Designing a nanobody against a Bacteroidaceae antitoxin

The target is a ribbon-helix-helix domain protein, the antitoxin component of a toxin-antitoxin system: MAKIIEYKTLKKRIVRAISKGNHSTKYIIEAVECELQYRDFCRAIAELQCEGIVSYSDELEGYYLTK

The starting binder is this nanobody: QVQLQESGGGLVQAGGSLRLSCAASGTTISTINVGWYRQAPGKQREWVAGILSDGGIRYADFVKGRFTISRDNAKNTVFLQMNSLKPEDTAVYYCNRLDKGISLDASPWGKGTQVTVSS

Co-folded model of the target and the binder:
């Protein structure tokens, strides 16, 4: 069975995955290996956007680091 | 499937107030993460405020305490109360999910609601 990633670690892994060039939701989820935690992923990506760390680009059809 | 409809825009004088509404259908508003965005002519769409499903709330720095985001679960609606409006707040305002980008839960951009602040 796939492991459940602790929420704080999940957020960090999402940021790392985006920094490595994984921009779409599909690629981020695959890179982080959080397929079983879709609701946690949705919460984490929304929090990261609200924190000013991550943004969504219509042009990229995906997420990028705001900095 | 998930649909978010903006309303409540209008023309107001500087210093005035408006309350925008983001009504949800196809989902329960308390289960999704919702953001308000705005786009002025010739500019890119920018994030304004967000409310998370767990109740977490955040604002862009330019809001500076002037706007308040809230959620009314009985009305299945997220609100943006805008006070102390300035001409630079003039834009089309949109609500959408903060967690965009997958087709199963896709929430395309709506038409938005125009806010015009006269000096």
């Amino acid at each position: 069975m796939a492991k459940i990633i602790e929420y704080k670690t999940l957020k960090k892994r999402i940021v790392r995955a985006i920094s490595k060039g994984n921009h779409s939701t599909k690629y981020i989820i695959e890179a982080v290996e959080c397929e079983l935690q879709y609701r946690d992923f949705c919460r984490a990506i929304a929090e990261l956007q609200c924190e000013g760390i991550v943004s969504y680009s219509d042009e990229l059809e995906g997420y990028y680091l705001t900095k | 499937q998930v649909q978010l409809q903006e309303s409540g825009g209008g023309l107001v004088q500087a210093g005035g107030s408006l309350r925008l509404s983001c009504a949800a259908s196809g989902t329960t508003i308390s289960t999704i993460n919702v953001g308000w965005y705005r786009q002025a002519p010739g500019k890119q769409r920018e994030w304004v405020a967000g409310i998370l499903s767990d109740g977490g709330i955040r604002y862009a720095d330019f809001v500076k305490g002037r706007f308040t985001i809230s959620r009314d679960n009985a009305k299945n609606t997220v609100f943006l109360q805008m006070n102390s409006l300035k001409p630079e707040d003039t834009a089309v305002y949109y609500c959408n999910r903060l967690d965009k980008g997958i087709s199963l839960d896709a929430s395309p951009w709506g038409k938005g609601t125009q806010v015009t602040v006269s000096s």

The site on the target comprises helical residues T25, Y38, R39, C42, R43, I45, A46, E47, Q49, C50 and E51, strand residues Y56, E61 and Y63, and loop residue D58. Numbering runs sequentially along each chain, without an antibody scheme. Every structure and binding effect here is computed, and none is measured.

Replacements are made in the binder, always on the best design so far. At first that is the starting nanobody, which the prediction cannot place reliably on the target.

Step 1. Problem: Is R58F+K100S, in CDR2 and CDR3, predicted to be beneficial, detrimental or neutral? Solution: Detrimental, so the pair is dropped. Two positive side chains give way to an aromatic ring and a small hydroxyl. With no dependable pose before or after, neither replacement can be singled out.

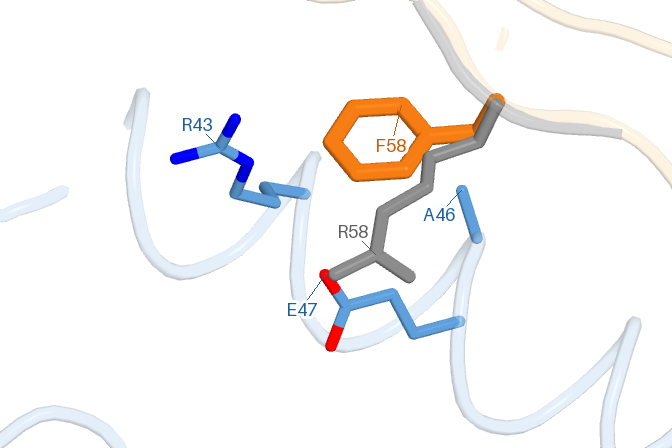
R58F near target R43, A46 and E47, with the old binder laid onto the new pose, the old side chain gray, the new one orange and target residues blue. These views use one predicted model apiece and draw its polar contacts as dashes; some don't hold up in repeat predictions, and the text doesn't count them.

Step 2. Problem: Can K100P in CDR3 be regarded as beneficial for engaging the target? Solution: No, it is predicted to be detrimental. Proline removes a charge and a backbone NH and restricts the loop, but both poses are too uncertain to show whether any of this matters.

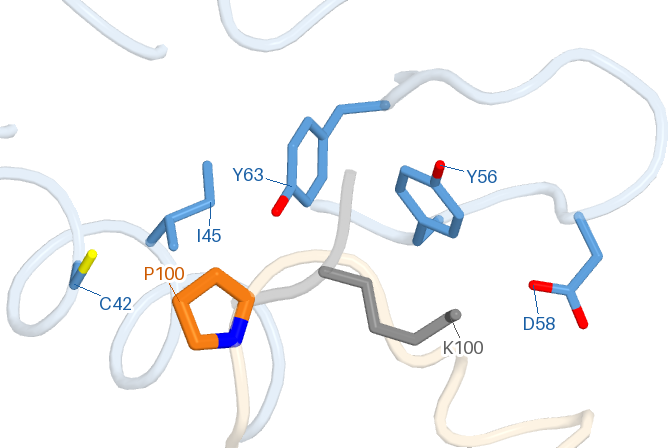
K100P with target C42, I45, Y56, D58 and Y63.

Step 3. Problem: Which way does predicted binding move with N33F in CDR1? Solution: Downward. A small amide that can form hydrogen bonds becomes a bulky nonpolar ring, and the binder still finds no reliable position.

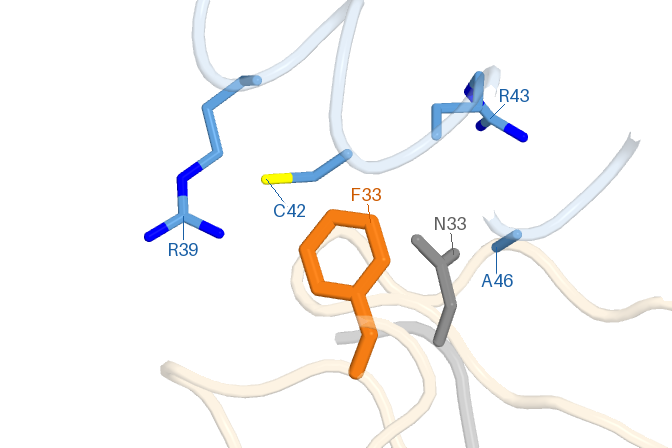
N33F with target R39, C42, R43 and A46.

Step 4. Problem: Compared with the best design so far, does R58K in CDR2 improve binding? Solution: No, predicted binding declines. Lysine keeps the charge but lacks arginine's broad, hydrogen-bonding guanidinium group. There are no trustworthy contacts to confirm that as the cause.

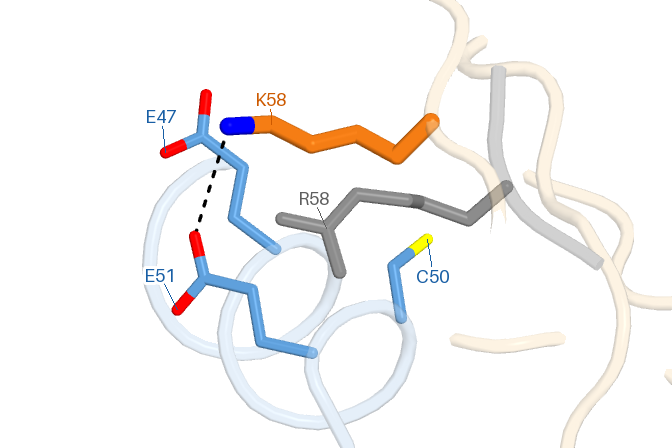
R58K with target E47, C50 and E51.

Step 5. Problem: Which label fits D99Y in CDR3: beneficial, detrimental or neutral? Solution: Detrimental, by the prediction. A short acid becomes a large aromatic residue, and the placement remains too doubtful to explain the loss.

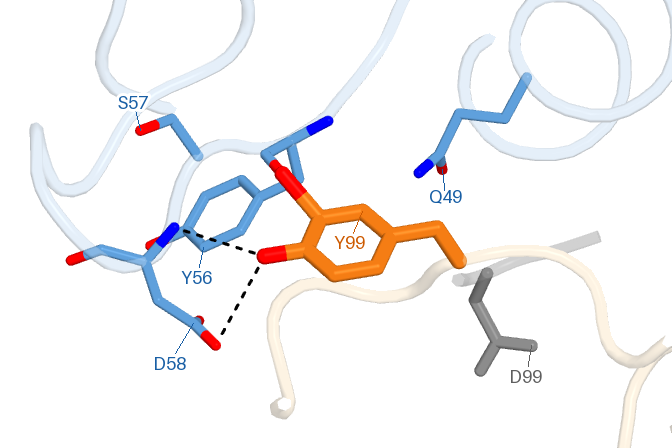
D99Y near target Q49, Y56, S57 and D58, with the old binder laid onto the new pose.

Step 6. Problem: Can G101F in CDR3 be expected to help engage the target? Solution: No, it is predicted to hurt. Glycine allows backbone shapes that phenylalanine disfavors, which may matter in this loop, though neither design docks convincingly.

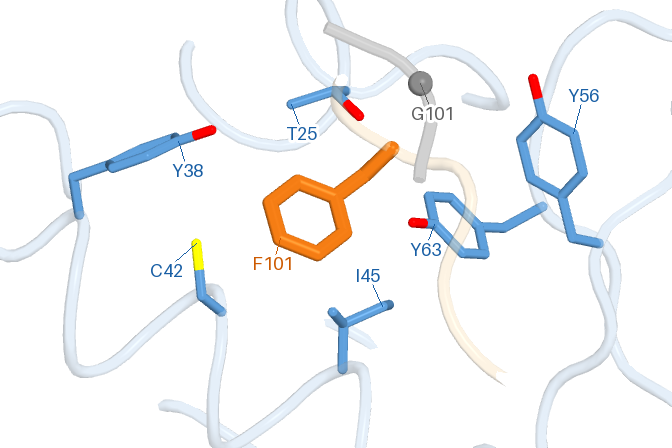
G101F with target T25, Y38, C42, I45, Y56 and Y63.

Step 7. Problem: In which direction does D54R in CDR2 move computed binding? Solution: Downward. Reversing this charge leaves the pose unresolved, so contacts offer no explanation. The starting nanobody remains the best design so far.

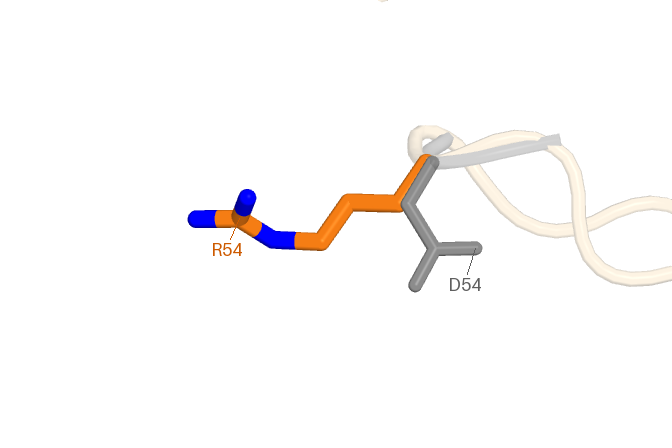
D54R, with the old binder laid onto the new pose and no target residue close enough to draw.

Step 8. Problem: Does the I32L version, changed in CDR1, bind better than the best design so far? Solution: Yes, predicted binding improves, and I32L is carried forward. The binder now has a pose we can read, yet its L32 makes no steady contact with the target. Moving the side chain's branch point away from the backbone may help the loop settle, but the contacts do not establish this.

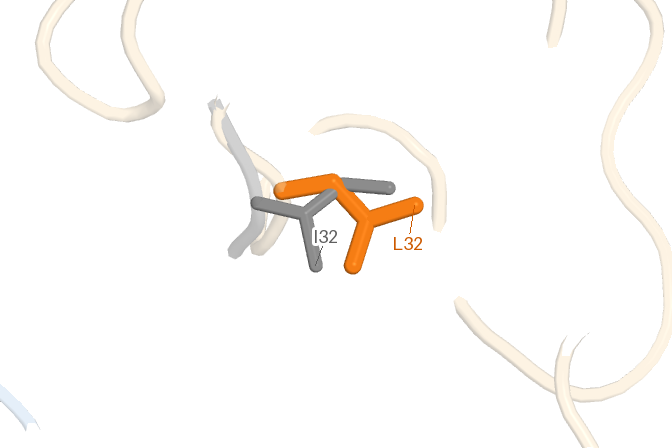
I32L, with no target residue close enough to draw.

Step 9. Problem: Is D99L in CDR3 beneficial, detrimental or neutral in the prediction? Solution: Strongly detrimental. Binder D99 rests against target C42, and with leucine the reliable pose disappears. A nonpolar residue might seem a natural neighbor for cysteine, but tyrosine also failed here, so the small acid may be supporting the loop's shape.

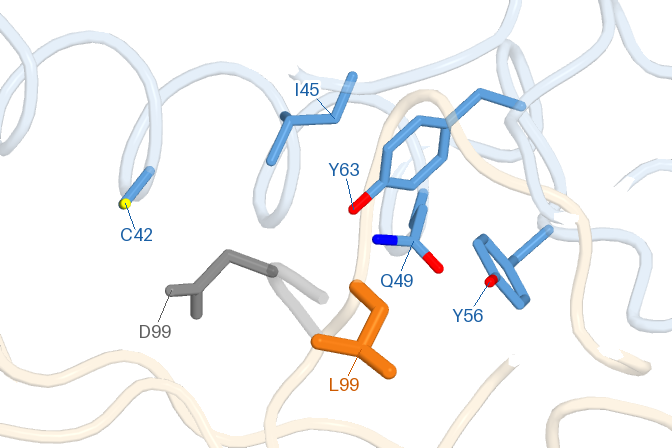
D99L near target C42, I45, Q49, Y56 and Y63, with the variant laid onto the earlier design's pose.

Step 10. Problem: Can D54N+K100R, in CDR2 and CDR3, be considered beneficial? Solution: No, the pair is predicted to be detrimental. Binder D54 forms a salt bridge with target R43, although it also lies near the like-charged target E47. Binder K100 leans on target Y56 and makes a backbone hydrogen bond to target Y63. The variant cannot be placed with confidence. Losing the salt bridge could outweigh any relief from repulsion, but the two replacements cannot be separated.

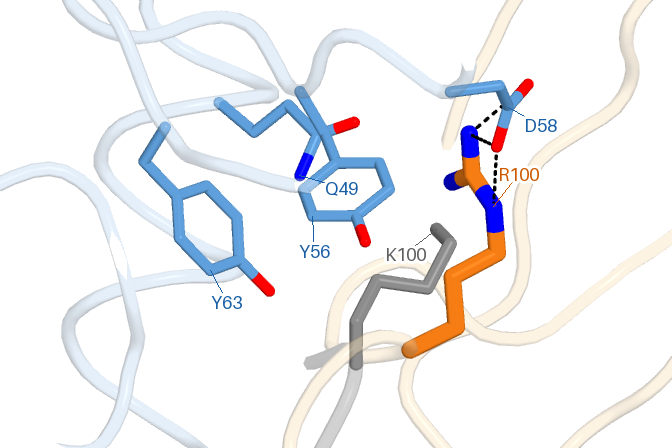
K100R with target Q49, Y56, D58 and Y63.

Step 11. Problem: Where does predicted binding go with L52R in CDR2? Solution: Downward. Binder L52 lies against target A46 and E47, while the arginine version has no dependable pose. Although target E47 offers an opposite charge, this spot probably suits a compact nonpolar side chain better.

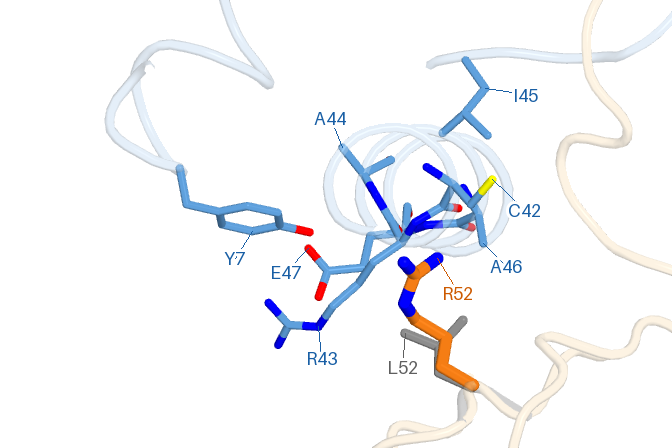
L52R near target C42, R43, A46 and E47, with the variant laid onto the earlier design's pose.

Step 12. Problem: Against the best design so far, does K100W in CDR3 improve binding? Solution: No, predicted binding falls sharply. Binder K100 touches target Y56 and bonds through its backbone to target Y63, but with tryptophan the whole placement becomes uncertain. Lysine's slender, flexible chain may fit beside these tyrosines in a way that the alternatives tried do not.

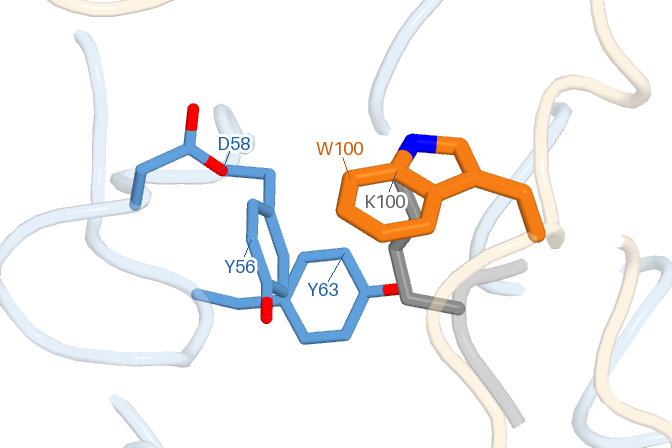
K100W with target Y56, D58 and Y63.

Step 13. Problem: How should we label S53D+A106S, in CDR2 and CDR3: beneficial, detrimental or neutral? Solution: Strongly beneficial in the prediction, and both replacements are kept. Binder S53 has no lasting target contact, whereas D53 forms salt bridges with target R39 and R43. Binder L52 and D54 also gain packing against target R43. Binder position 106 has no steady contact as either alanine or serine. An acid meeting two arginines one helical turn apart is a plausible explanation, but neither replacement is tested alone.

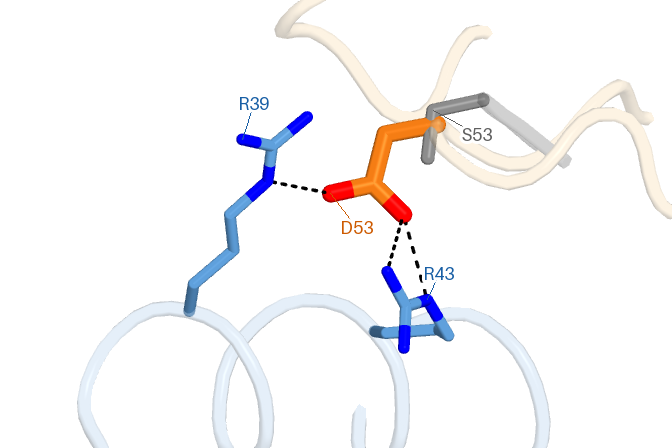
S53D with target R39 and R43.

Step 14. Problem: Can D105G in CDR3 be regarded as beneficial for engaging the target? Solution: Yes, it is predicted to be beneficial, and it joins the best design so far. Neither aspartate nor glycine holds a target contact here, so contacts leave the gain unexplained. Extra loop flexibility or the removal of a negative charge could contribute.

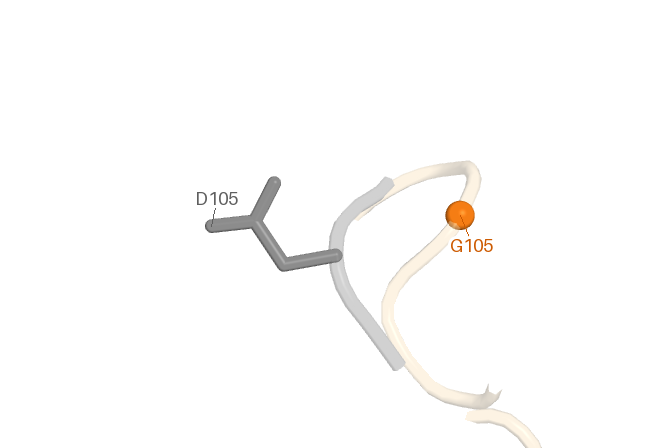
D105G, with no target residue close enough to draw.

Step 15. Problem: Which direction does modelled binding take with R58L in CDR2? Solution: Steeply downward. Binder R58 makes a salt bridge with target E47 and lies against target C50. Leucine cannot form that bridge, and the pose is no longer reliable. Since lysine also did worse in the starting design, arginine's reach and shape may matter along with its charge.

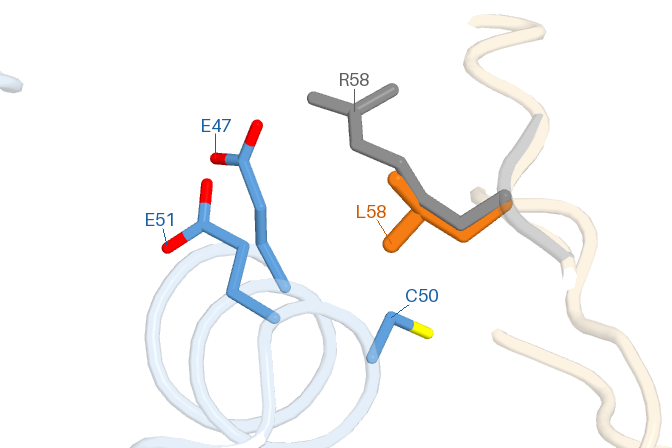
R58L near target E47, C50 and E51, with the variant laid onto the earlier design's pose.

Step 16. Problem: Does the D54W version, changed in CDR2, bind better than the best design so far? Solution: No, predicted binding declines greatly. Tryptophan still touches target R43 but gives up aspartate's salt bridge to it. Binder L52 also loses target R43, binder R58 loses its bridge to target E47, and binder L98 loses target C50. The large ring appears to disturb the fit well beyond its own position.

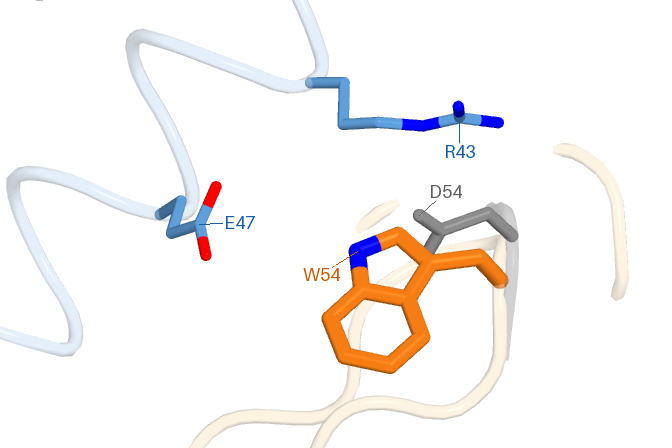
D54W with target R43 and E47.

Step 17. Problem: Is N33Y+K100P, in CDR1 and CDR3, expected to be beneficial, detrimental or neutral? Solution: Strongly detrimental in the prediction. Binder N33 hydrogen-bonds to the backbone of target C42 and touches target A46, while Y33 lies against target C42, R43 and A46 without that bond. Binder P100 meets target T25, F41 and C42, giving up lysine's packing with target Y56 and Y63 and the backbone bond to Y63.

Elsewhere, binder L52 gains target C50, and binder R58 gains a hydrogen bond to that residue's backbone and contact with target E51. However, binder L52 and D54 stop packing against target R43, and binder D53 loses its bridge to target R39. The new contacts seem a poor exchange for the old, though neither replacement can be blamed alone.

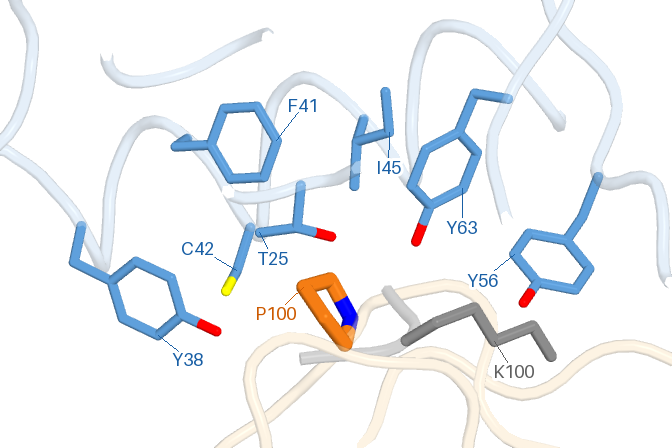
K100P with target T25, Y38, F41, C42, I45, Y56 and Y63.

Step 18. Problem: Can T28I+I57T, in CDR1 and CDR2, be counted as beneficial? Solution: No, predicted binding stays about level, and the pair is not kept. One position becomes less polar and the other more so, but neither engages the target steadily before or after. Binder L98 loses its contact with target C50 at little apparent cost.

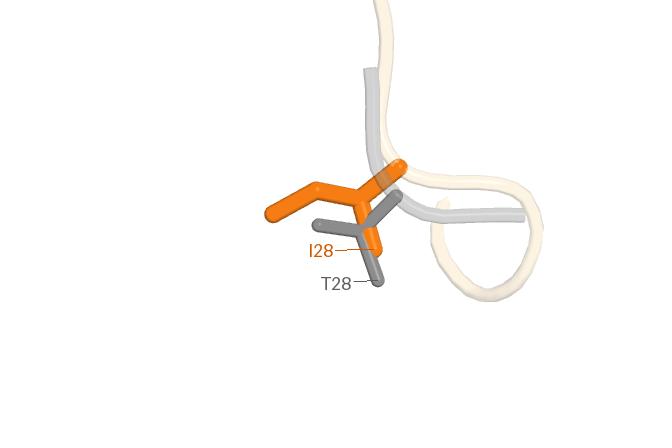
T28I, with no target residue close enough to draw.

Step 19. Problem: Which way does predicted binding move with D54E in CDR2? Solution: Downward. Glutamate keeps the charge and still touches target R43, but the salt bridge is gone. A new backbone hydrogen bond from binder K100 to target T25 does not make up the difference. Aspartate's shorter chain probably holds the carboxylate where the arginine can pair with it.

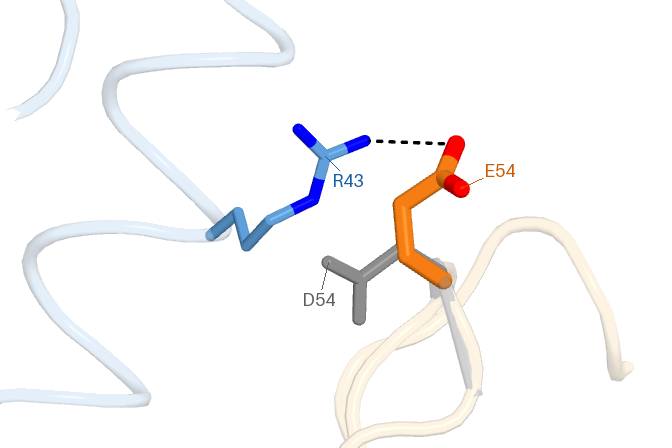
D54E with target R43.

The best design overall carries I32L+S53D+D105G+A106S. It is predicted to bind far better than the start, with moderate confidence in the interface. Its sequence is: QVQLQESGGGLVQAGGSLRLSCAASGTTISTLNVGWYRQAPGKQREWVAGILDDGGIRYADFVKGRFTISRDNAKNTVFLQMNSLKPEDTAVYYCNRLDKGISLGSSPWGKGTQVTVSS

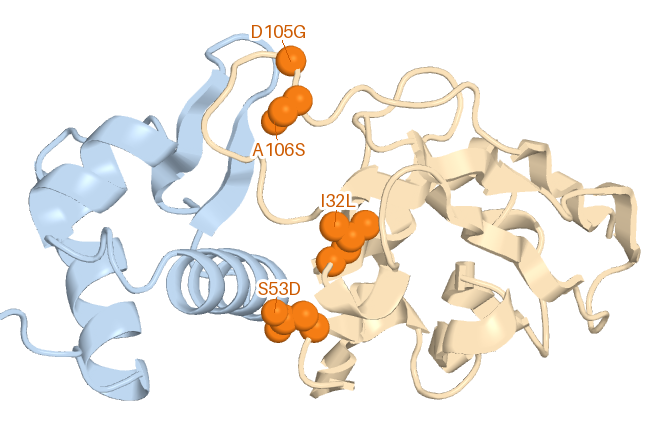
The final complex, with the target pale blue, the binder pale orange and side chains that differ from the start as orange spheres.

What does this target want from a binder? The predictions favor a CDR2 that matches the charges along its helix: aspartates at binder 53 and 54 for target R39 and R43, and arginine at binder 58 for target E47. Between them, compact L52 covers target R43, A46 and E47. In CDR1, they favor the small amide N33, bonded to the backbone of target C42.

In CDR3, the predictions favor keeping binder D99 against target C42, K100 beside target Y56 and Y63, and G101, whose backbone bonds to target T25. Binder L98 touches target A46 and C50 and makes a backbone bond to target Q49, while binder I102 and L104 meet target Y38 and E61. From the framework, binder W47 contacts target C50 and binder W109 hydrogen-bonds to target D58. These last five binder positions are never varied, so their preferences remain untested. Away from the contacts, leucine at binder 32 and glycine at 105 are favored.

The predictions argue against bulky aromatics at binder 33, 54 and 99 to 101, proline at 100, arginine at 52, and leucine at 58 or 99. Even R58K and D54E, which preserve charge, are predicted to weaken binding, suggesting that this site needs side chains of suitable length and shape as well as charge.